The target is a Cullin neddylation domain-containing protein from Digenea, possibly just one domain of it.

Target sequence: MPLTPENQVQSITVKESEPERQETRARADENRRYVIEATIVRVMKARKTLGHGQLVVEVIEQLKSRFVPTPVMIKQRIESLIEREFLARMEDDRRVYRYLA

Starting minibinder sequence: SNEEEEKEEEEINNLTILFAALVILMPPEGVKKVKKLVKELDEEGYDIKKTVKKLRKIKGFDKTMKEIKKEFPEQFKDKSFSKFFNKALNGIQ

Co-folded model of the target and the binder:
């Protein structure tokens, strides 16, 4: 799954229904997840190895001018990236991550 | 024991949430000090009690802790975090 978010330009209509509003929120949430993941990958690619606390803090610092991610959102995105093998936990310290690809 | 390990993991998670909140709300000089402590914790091991003691010495810590309660009320629905937060604020045990 690519980590590069591709924003889909949405047509603005004056007749937005309730399902259309729900779709707009879902796309915004999906976009936020992509931005968090891209940020995590960028940090890890530069650092190669990094502890959880440092990764959370660096991601927040880079994103806070755009939106403020919660630590839970960041943790969920880290876990997704590990599952997809972009990152791995270090064998000698599971709170430290290593960049894979 | 499993209970002791689960409790430590919970406190580490709570400390990480606190670090994030401090980085969001503190002025740049405070953020720099928080980042230094996060790095020390990651590299030297997780001594939560020592880390909280050092956090309390950062200028503006008490003020920022009050701002955290105001800005992130949803986080305090988590009773484990609320208890951890209050201990850190008050310097208890």
């Amino acid at each position: 799954m690519p980590l590069t978010p591709e924003n889909q330009v949405q047509s603005i209509t004056v007749k937005e229904s309730e399902p259309e509003r729900q779709e707009t929120r879902a796309r915004a949430d999906e976009n936020r997840r992509y931005v968090i993941e891209a940020t995590i990958v960028r940090v890890m690619k530069a650092r190669k190895t990094l502890g959880h606390g440092q990764l959370v803090v660096e991601v927040i610092e880079q994103l806070k001018s755009r939106f403020v991610p919660t630590p839970v959102m960041i943790k969920q995105r880290i876990e997704s990236l590990i599952e997809r093998e972009f990152l791995a936990r270090m064998e000698d310290d599971r709170r430290v991550y290593r960049y894979l690809a | 024991s499993n209970e002791e390990e689960e409790k430590e993991e919970e406190e580490i998670n709570n400390l990480t949430i606190l670090f994030a909140a401090l980085v969001i709300l503190m002025p740049p000089e405070g953020v720099k000090k928080v980042k230094k402590l996060v790095k020390e914790l990651d590299e030297e091991g997780y001594d939560i009690k020592k880390t909280v003691k050092k956090l309390r010495k950062i200028k503006g810590f008490d003020k920022t802790m009050k701002e955290i309660k105001k800005e992130f009320p949803e986080q305090f629905k988590d009773k484990s975090f609320s208890k951890f937060f209050n201990k850190a604020l008050n310097g208890i045990q």

All structures and binding effects described here are computed estimates, and none has been tested by experiment.

## Thr16Val/Glu71Gln

Q: In the binder's first helix, Thr16 rests against target Val56, while Glu71 in its fourth helix has no lasting target contact. What does Thr16Val/Glu71Gln do?

A: Predicted affinity rises, and this mutant becomes the running best. Val16 touches target His52 and Gly53 as well as Val56, while Gln71 still makes no lasting contact. Trading a hydroxyl for a methyl probably suits this nonpolar patch, although the two mutations are not tested separately.

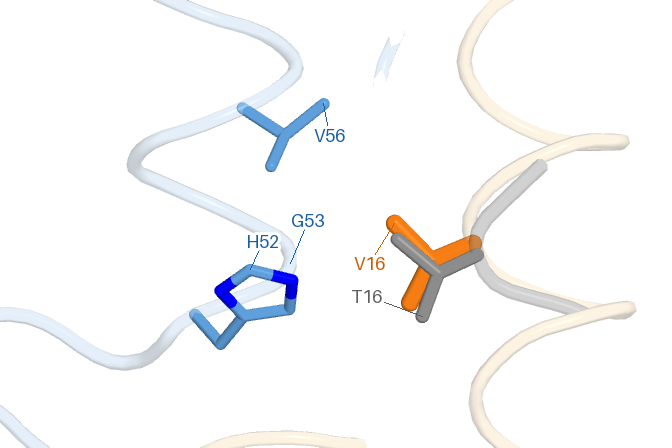
Thr16Val beside target His52, Gly53 and Val56, with the old side chain gray, the new one orange and target residues blue. The close-ups each come from a single predicted structure, whose polar contacts are dashed; a bond that most other predictions lack is treated as absent in the text.

## Val16Ile/Val23Ile

Q: Binder Val16 touches target His52, Gly53 and Val56. Further along the helix, Val23 touches target Val57 and forms a backbone hydrogen bond to Lys64. How does Val16Ile/Val23Ile fare?

A: It is a far poorer predicted binder than the running best. Ile16 keeps Val56 but exchanges His52 and Gly53 for Pro71. Ile23 keeps Val57 but loses the hydrogen bond, and binder Asp42 gains contact with Gly53. The extra bulk may shift the helix, with either mutation or both responsible.

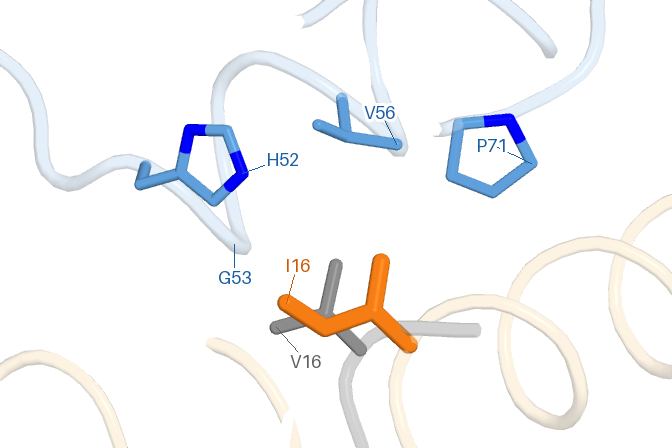
Val16Ile with target His52, Gly53, Val56 and Pro71.

## Val38Thr

Q: Val38, in the binder's second helix, lies against target Gly53, Gln54 and Val57. What follows from the similarly sized but more polar Val38Thr?

A: The mutant is expected to be a weaker binder. Thr38 retains Gly53 and Gln54 but loses Val57, suggesting that a hydroxyl is a poor substitute for a methyl here.

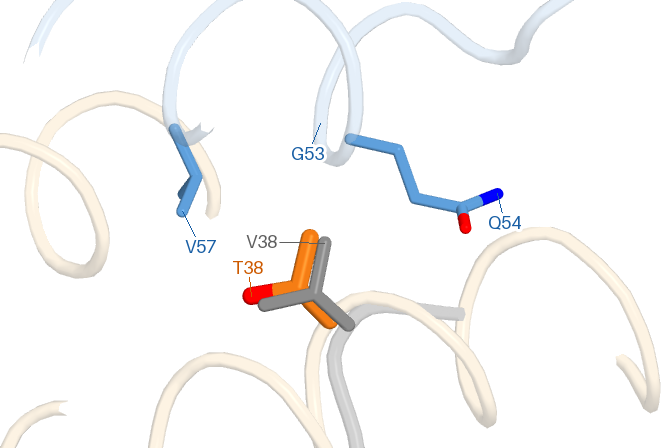
Val38Thr with target Gly53, Gln54 and Val57.

## Val23Phe

Q: Binder Val23 meets target Val57 and hydrogen-bonds through the backbone to Lys64. What happens with Val23Phe?

A: The predicted effect is strongly negative. Phe23 touches target Val57, Ile60 and Glu61, but the hydrogen bond disappears and binder Lys35 stops packing against Glu61. The ring probably crowds its neighbors, costing more than its new contacts provide.

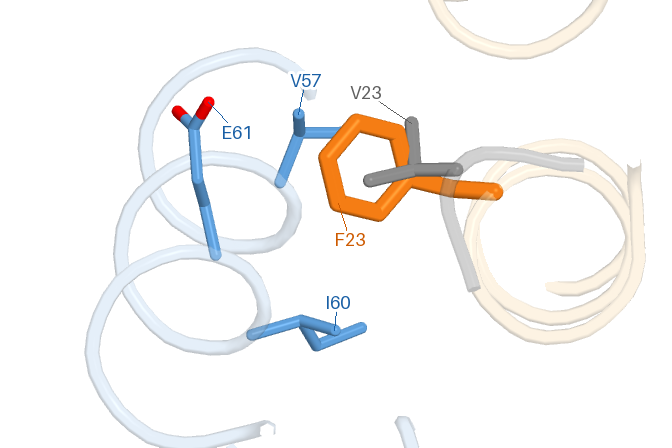
Val23Phe with target Val57, Ile60 and Glu61.

## Val16His

Q: Binder Val16 sits against target His52, Gly53 and Val56. How does the site respond to Val16His?

A: Predicted affinity falls sharply. The new histidine touches only target His52. A larger, polar ring seems unable to settle where the compact valine fits.

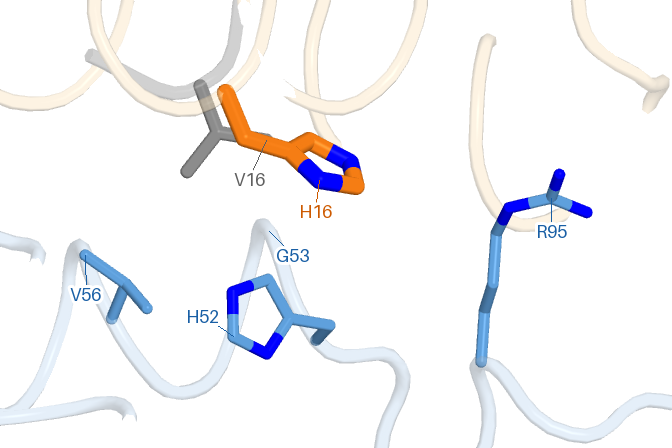
Val16His with target His52, Gly53, Val56 and Arg95.

## Val38Ile

Q: Binder Val38 contacts target Gly53, Gln54 and Val57. What does the extra carbon of Val38Ile bring?

A: It is predicted to destabilize the complex greatly. Ile38 touches the same residues, but binder Asp42 loses its hydrogen bond to the target's Gly53 backbone. Glycine allows a very close approach, and a larger side chain may push the binder's helix away.

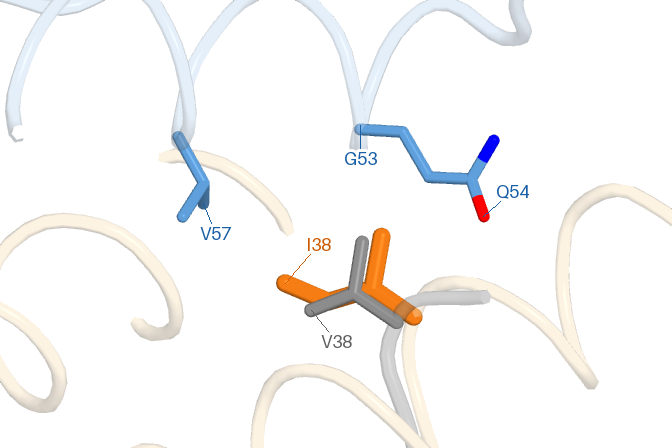
Val38Ile with target Gly53, Gln54 and Val57.

## Asp42Glu

Q: Asp42, in the binder's second helix, touches target Gly51 and Gln54 and hydrogen-bonds to the backbone of Gly53 and Gln54. What is the effect of Asp42Glu?

A: This mutant is expected to be a much stronger binder and becomes the running best. Glu42 keeps both backbone bonds, adds a hydrogen bond to the Gln54 side chain and packs against Gly51 and Gly53, although binder Val16 loses His52. A target helix begins here, and exposed backbone NH groups at helix starts attract carboxylates. Glutamate's longer reach probably serves them better.

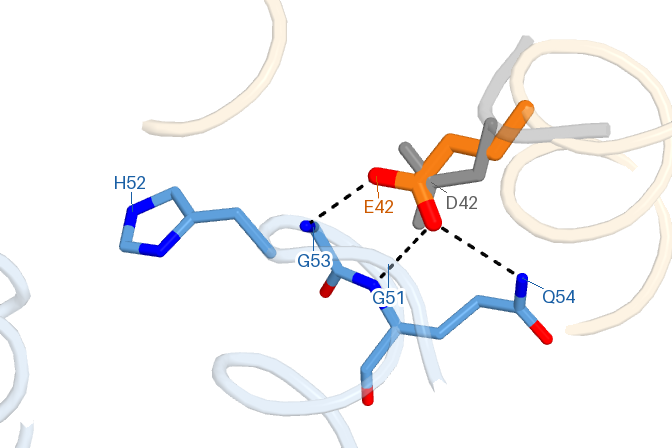
Asp42Glu with target Gly51, His52, Gly53 and Gln54.

## Val38His

Q: Binder Val38 now touches target Gly53 and Gln54. Where does Val38His lead?

A: To a far poorer predicted binder, for which no reliable bound arrangement emerges. There are no dependable contacts to interpret, but histidine combines bulk and polarity, both apparently unwelcome here.

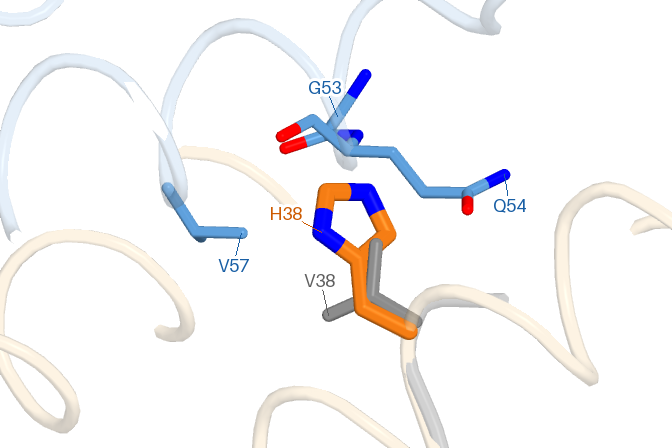
Val38His overlaid on the earlier design's pose, with target Gly53, Gln54 and Val57.

## Val31Ile/Glu42Leu

Q: In the binder's second helix, Val31 only grazes target Glu61 and Lys64, while Glu42 touches Gly51 and Gly53 and hydrogen-bonds to Gly53 and Gln54. What comes of Val31Ile/Glu42Leu?

A: Predicted affinity falls steeply. Ile31 grazes the same residues, whereas Leu42 touches only target Val96. Leucine's side chain cannot form hydrogen bonds, making it the likelier cause, though neither mutation is isolated.

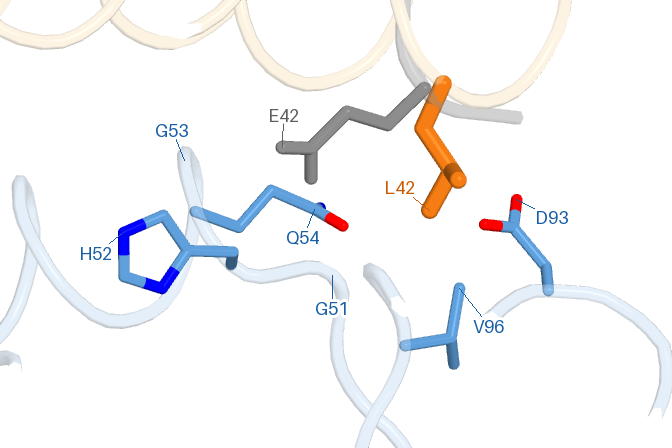
Glu42Leu with target Gly51, His52, Gly53, Gln54, Asp93 and Val96.

## Lys39Arg

Q: Lys39, in the binder's second helix, leans on target Gln54. How does Lys39Arg compare?

A: Predicted affinity is about the same, so the running best keeps lysine. Arg39 also touches Gln54, and binder Glu43 gains a hydrogen bond to it without evident benefit. Either long, positive side chain seems adequate.

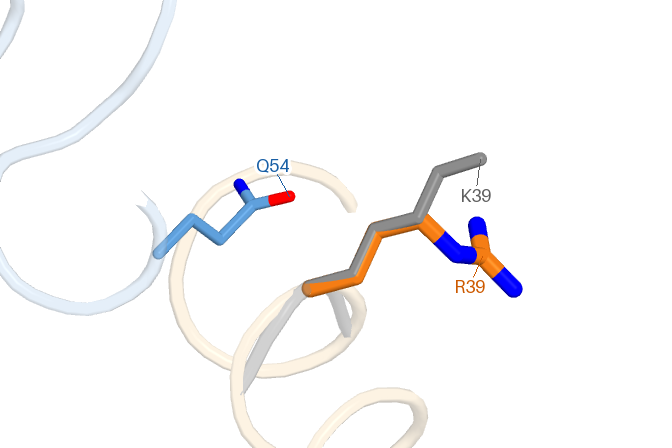
Lys39Arg with target Gln54.

## Glu74Asp

Q: Glu74, in the binder's fifth helix, has no persistent target contact. What does Glu74Asp do?

A: The predicted effect is neutral, and the mutation is not kept. Asp74 also lacks a persistent contact, so shortening the side chain probably leaves the interface undisturbed.

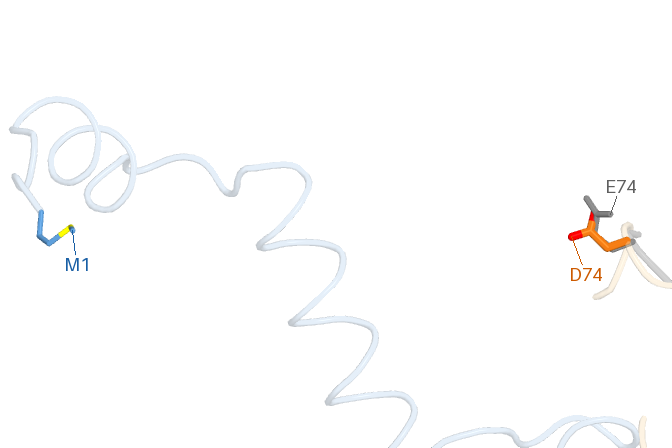
Glu74Asp with target Met1.

## Asp47Asn

Q: Asp47 lies in a binder loop without steady target contact. What results from removing its charge with Asp47Asn?

A: The mutant is expected to bind about as well as the running best, which stays unchanged. Asn47 also stays clear of the target, so this charge appears to matter little.

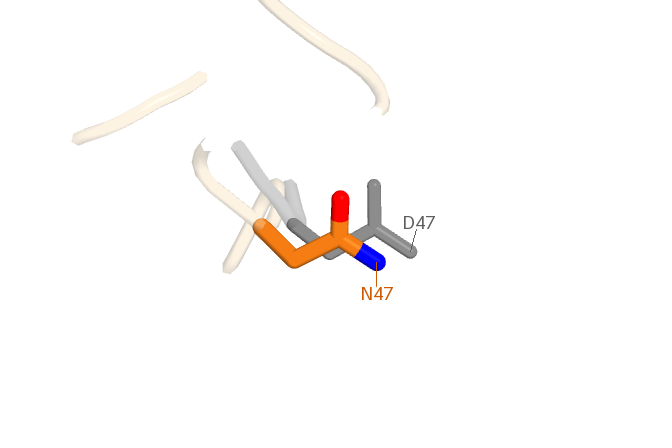
Asp47Asn, with no target residue near enough to draw.

## Leu41Phe

Q: Leu41, in the binder's second helix, makes no sustained target contact. How does Leu41Phe turn out?

A: It is predicted to stabilize the complex and becomes the running best. Phe41 makes no sustained contact either, but binder Glu42 gains a hydrogen bond to the target's His52 backbone, and binder Tyr46 now packs against and hydrogen-bonds to target Asp93. The ring may adjust the binder's internal packing and so position these neighbors better.

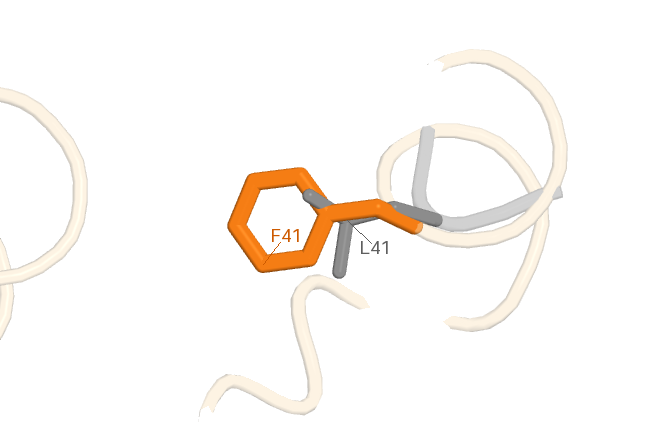
Leu41Phe, with no target residue within drawing range.

## Ile17Ala

Q: Ile17, in the binder's first helix, rests on target Pro71. What happens with Ile17Ala?

A: Predicted affinity hardly changes, and the running best retains isoleucine. Ala17 only brushes Pro71, suggesting that this contact contributes little.

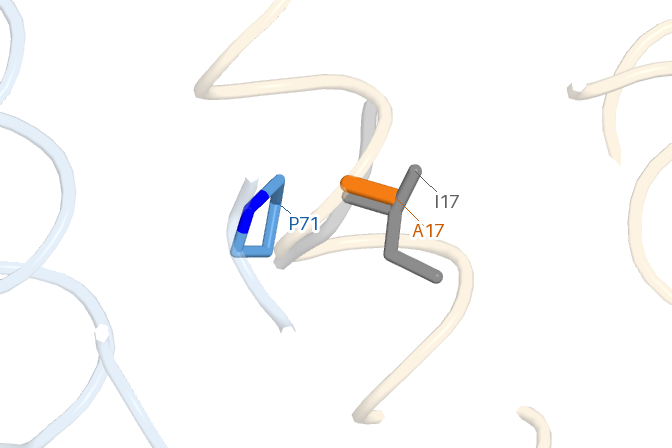
Ile17Ala with target Pro71.

## Phe19Arg

Q: Phe19, in the binder's first helix, makes only glancing contact with target Val57. What is the effect of Phe19Arg?

A: The mutant is expected to be a much weaker binder, and its placement on the target is uncertain. The faint original contact does not explain this. Phenylalanine may support the binder's fold, or arginine may bring a charge into nonpolar surroundings.

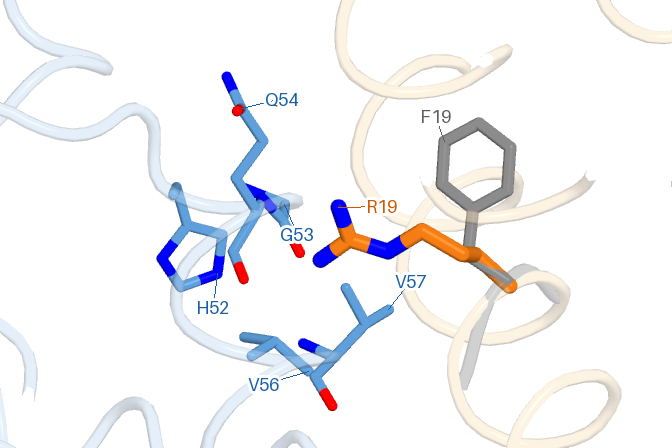
Phe19Arg overlaid on the earlier design's pose, with target His52, Gly53, Gln54, Val56 and Val57.

## Ala20Gln/Glu42Gly

Q: Ala20, in the binder's first helix, touches target Pro71. Binder Glu42 touches target Gly51 and Gly53 and hydrogen-bonds to His52, Gly53 and Gln54. How does Ala20Gln/Glu42Gly fare?

A: The predicted effect is heavily negative, with no trustworthy bound position. Glycine removes the carboxylate and may loosen the helix, while glutamine may crowd Pro71. Their contributions cannot be separated.

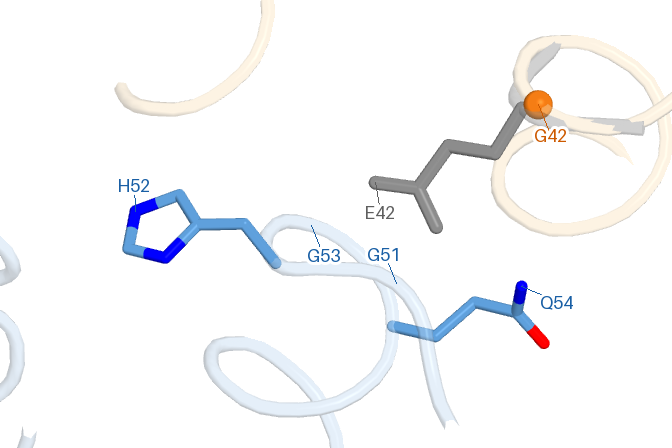
Glu42Gly overlaid on the earlier design's pose, with target Gly51, His52, Gly53 and Gln54.

## What the target favors

The overall best carries Thr16Val/Leu41Phe/Asp42Glu/Glu71Gln. It is a far better predicted binder than the starting design, with a confidently modeled interface.

Final sequence: SNEEEEKEEEEINNLVILFAALVILMPPEGVKKVKKLVKEFEEEGYDIKKTVKKLRKIKGFDKTMKEIKKQFPEQFKDKSFSKFFNKALNGIQ

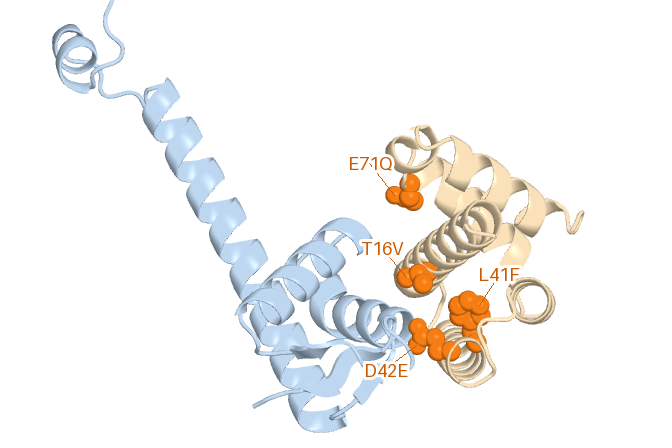
The final complex, with the target pale blue, the binder pale orange and side chains that differ from the start as orange spheres.

The predictions favor glutamate at binder position 42, hydrogen-bonding to the target backbone from His52 to Gln54. Phenylalanine at 41 appears to help indirectly, supporting those bonds and the contact between binder Tyr46 and target Asp93.

Along the target helix from His52 to Lys64, they favor compact, nonpolar valines at binder positions 16, 23 and 38. Binder Ile12 on target Arg95, Ile24 on Ile60 and Val68, and the Lys35 salt bridge to Glu61 also line the modeled interface, but are never varied. Binder positions 17, 39, 47 and 74 tolerate the substitutions tried.

The predictions argue against enlarging those valines or making them polar, and against arginine in place of Phe19. They also suggest keeping the carboxylate at 42 and the small Ala20, though both are removed only in double mutants.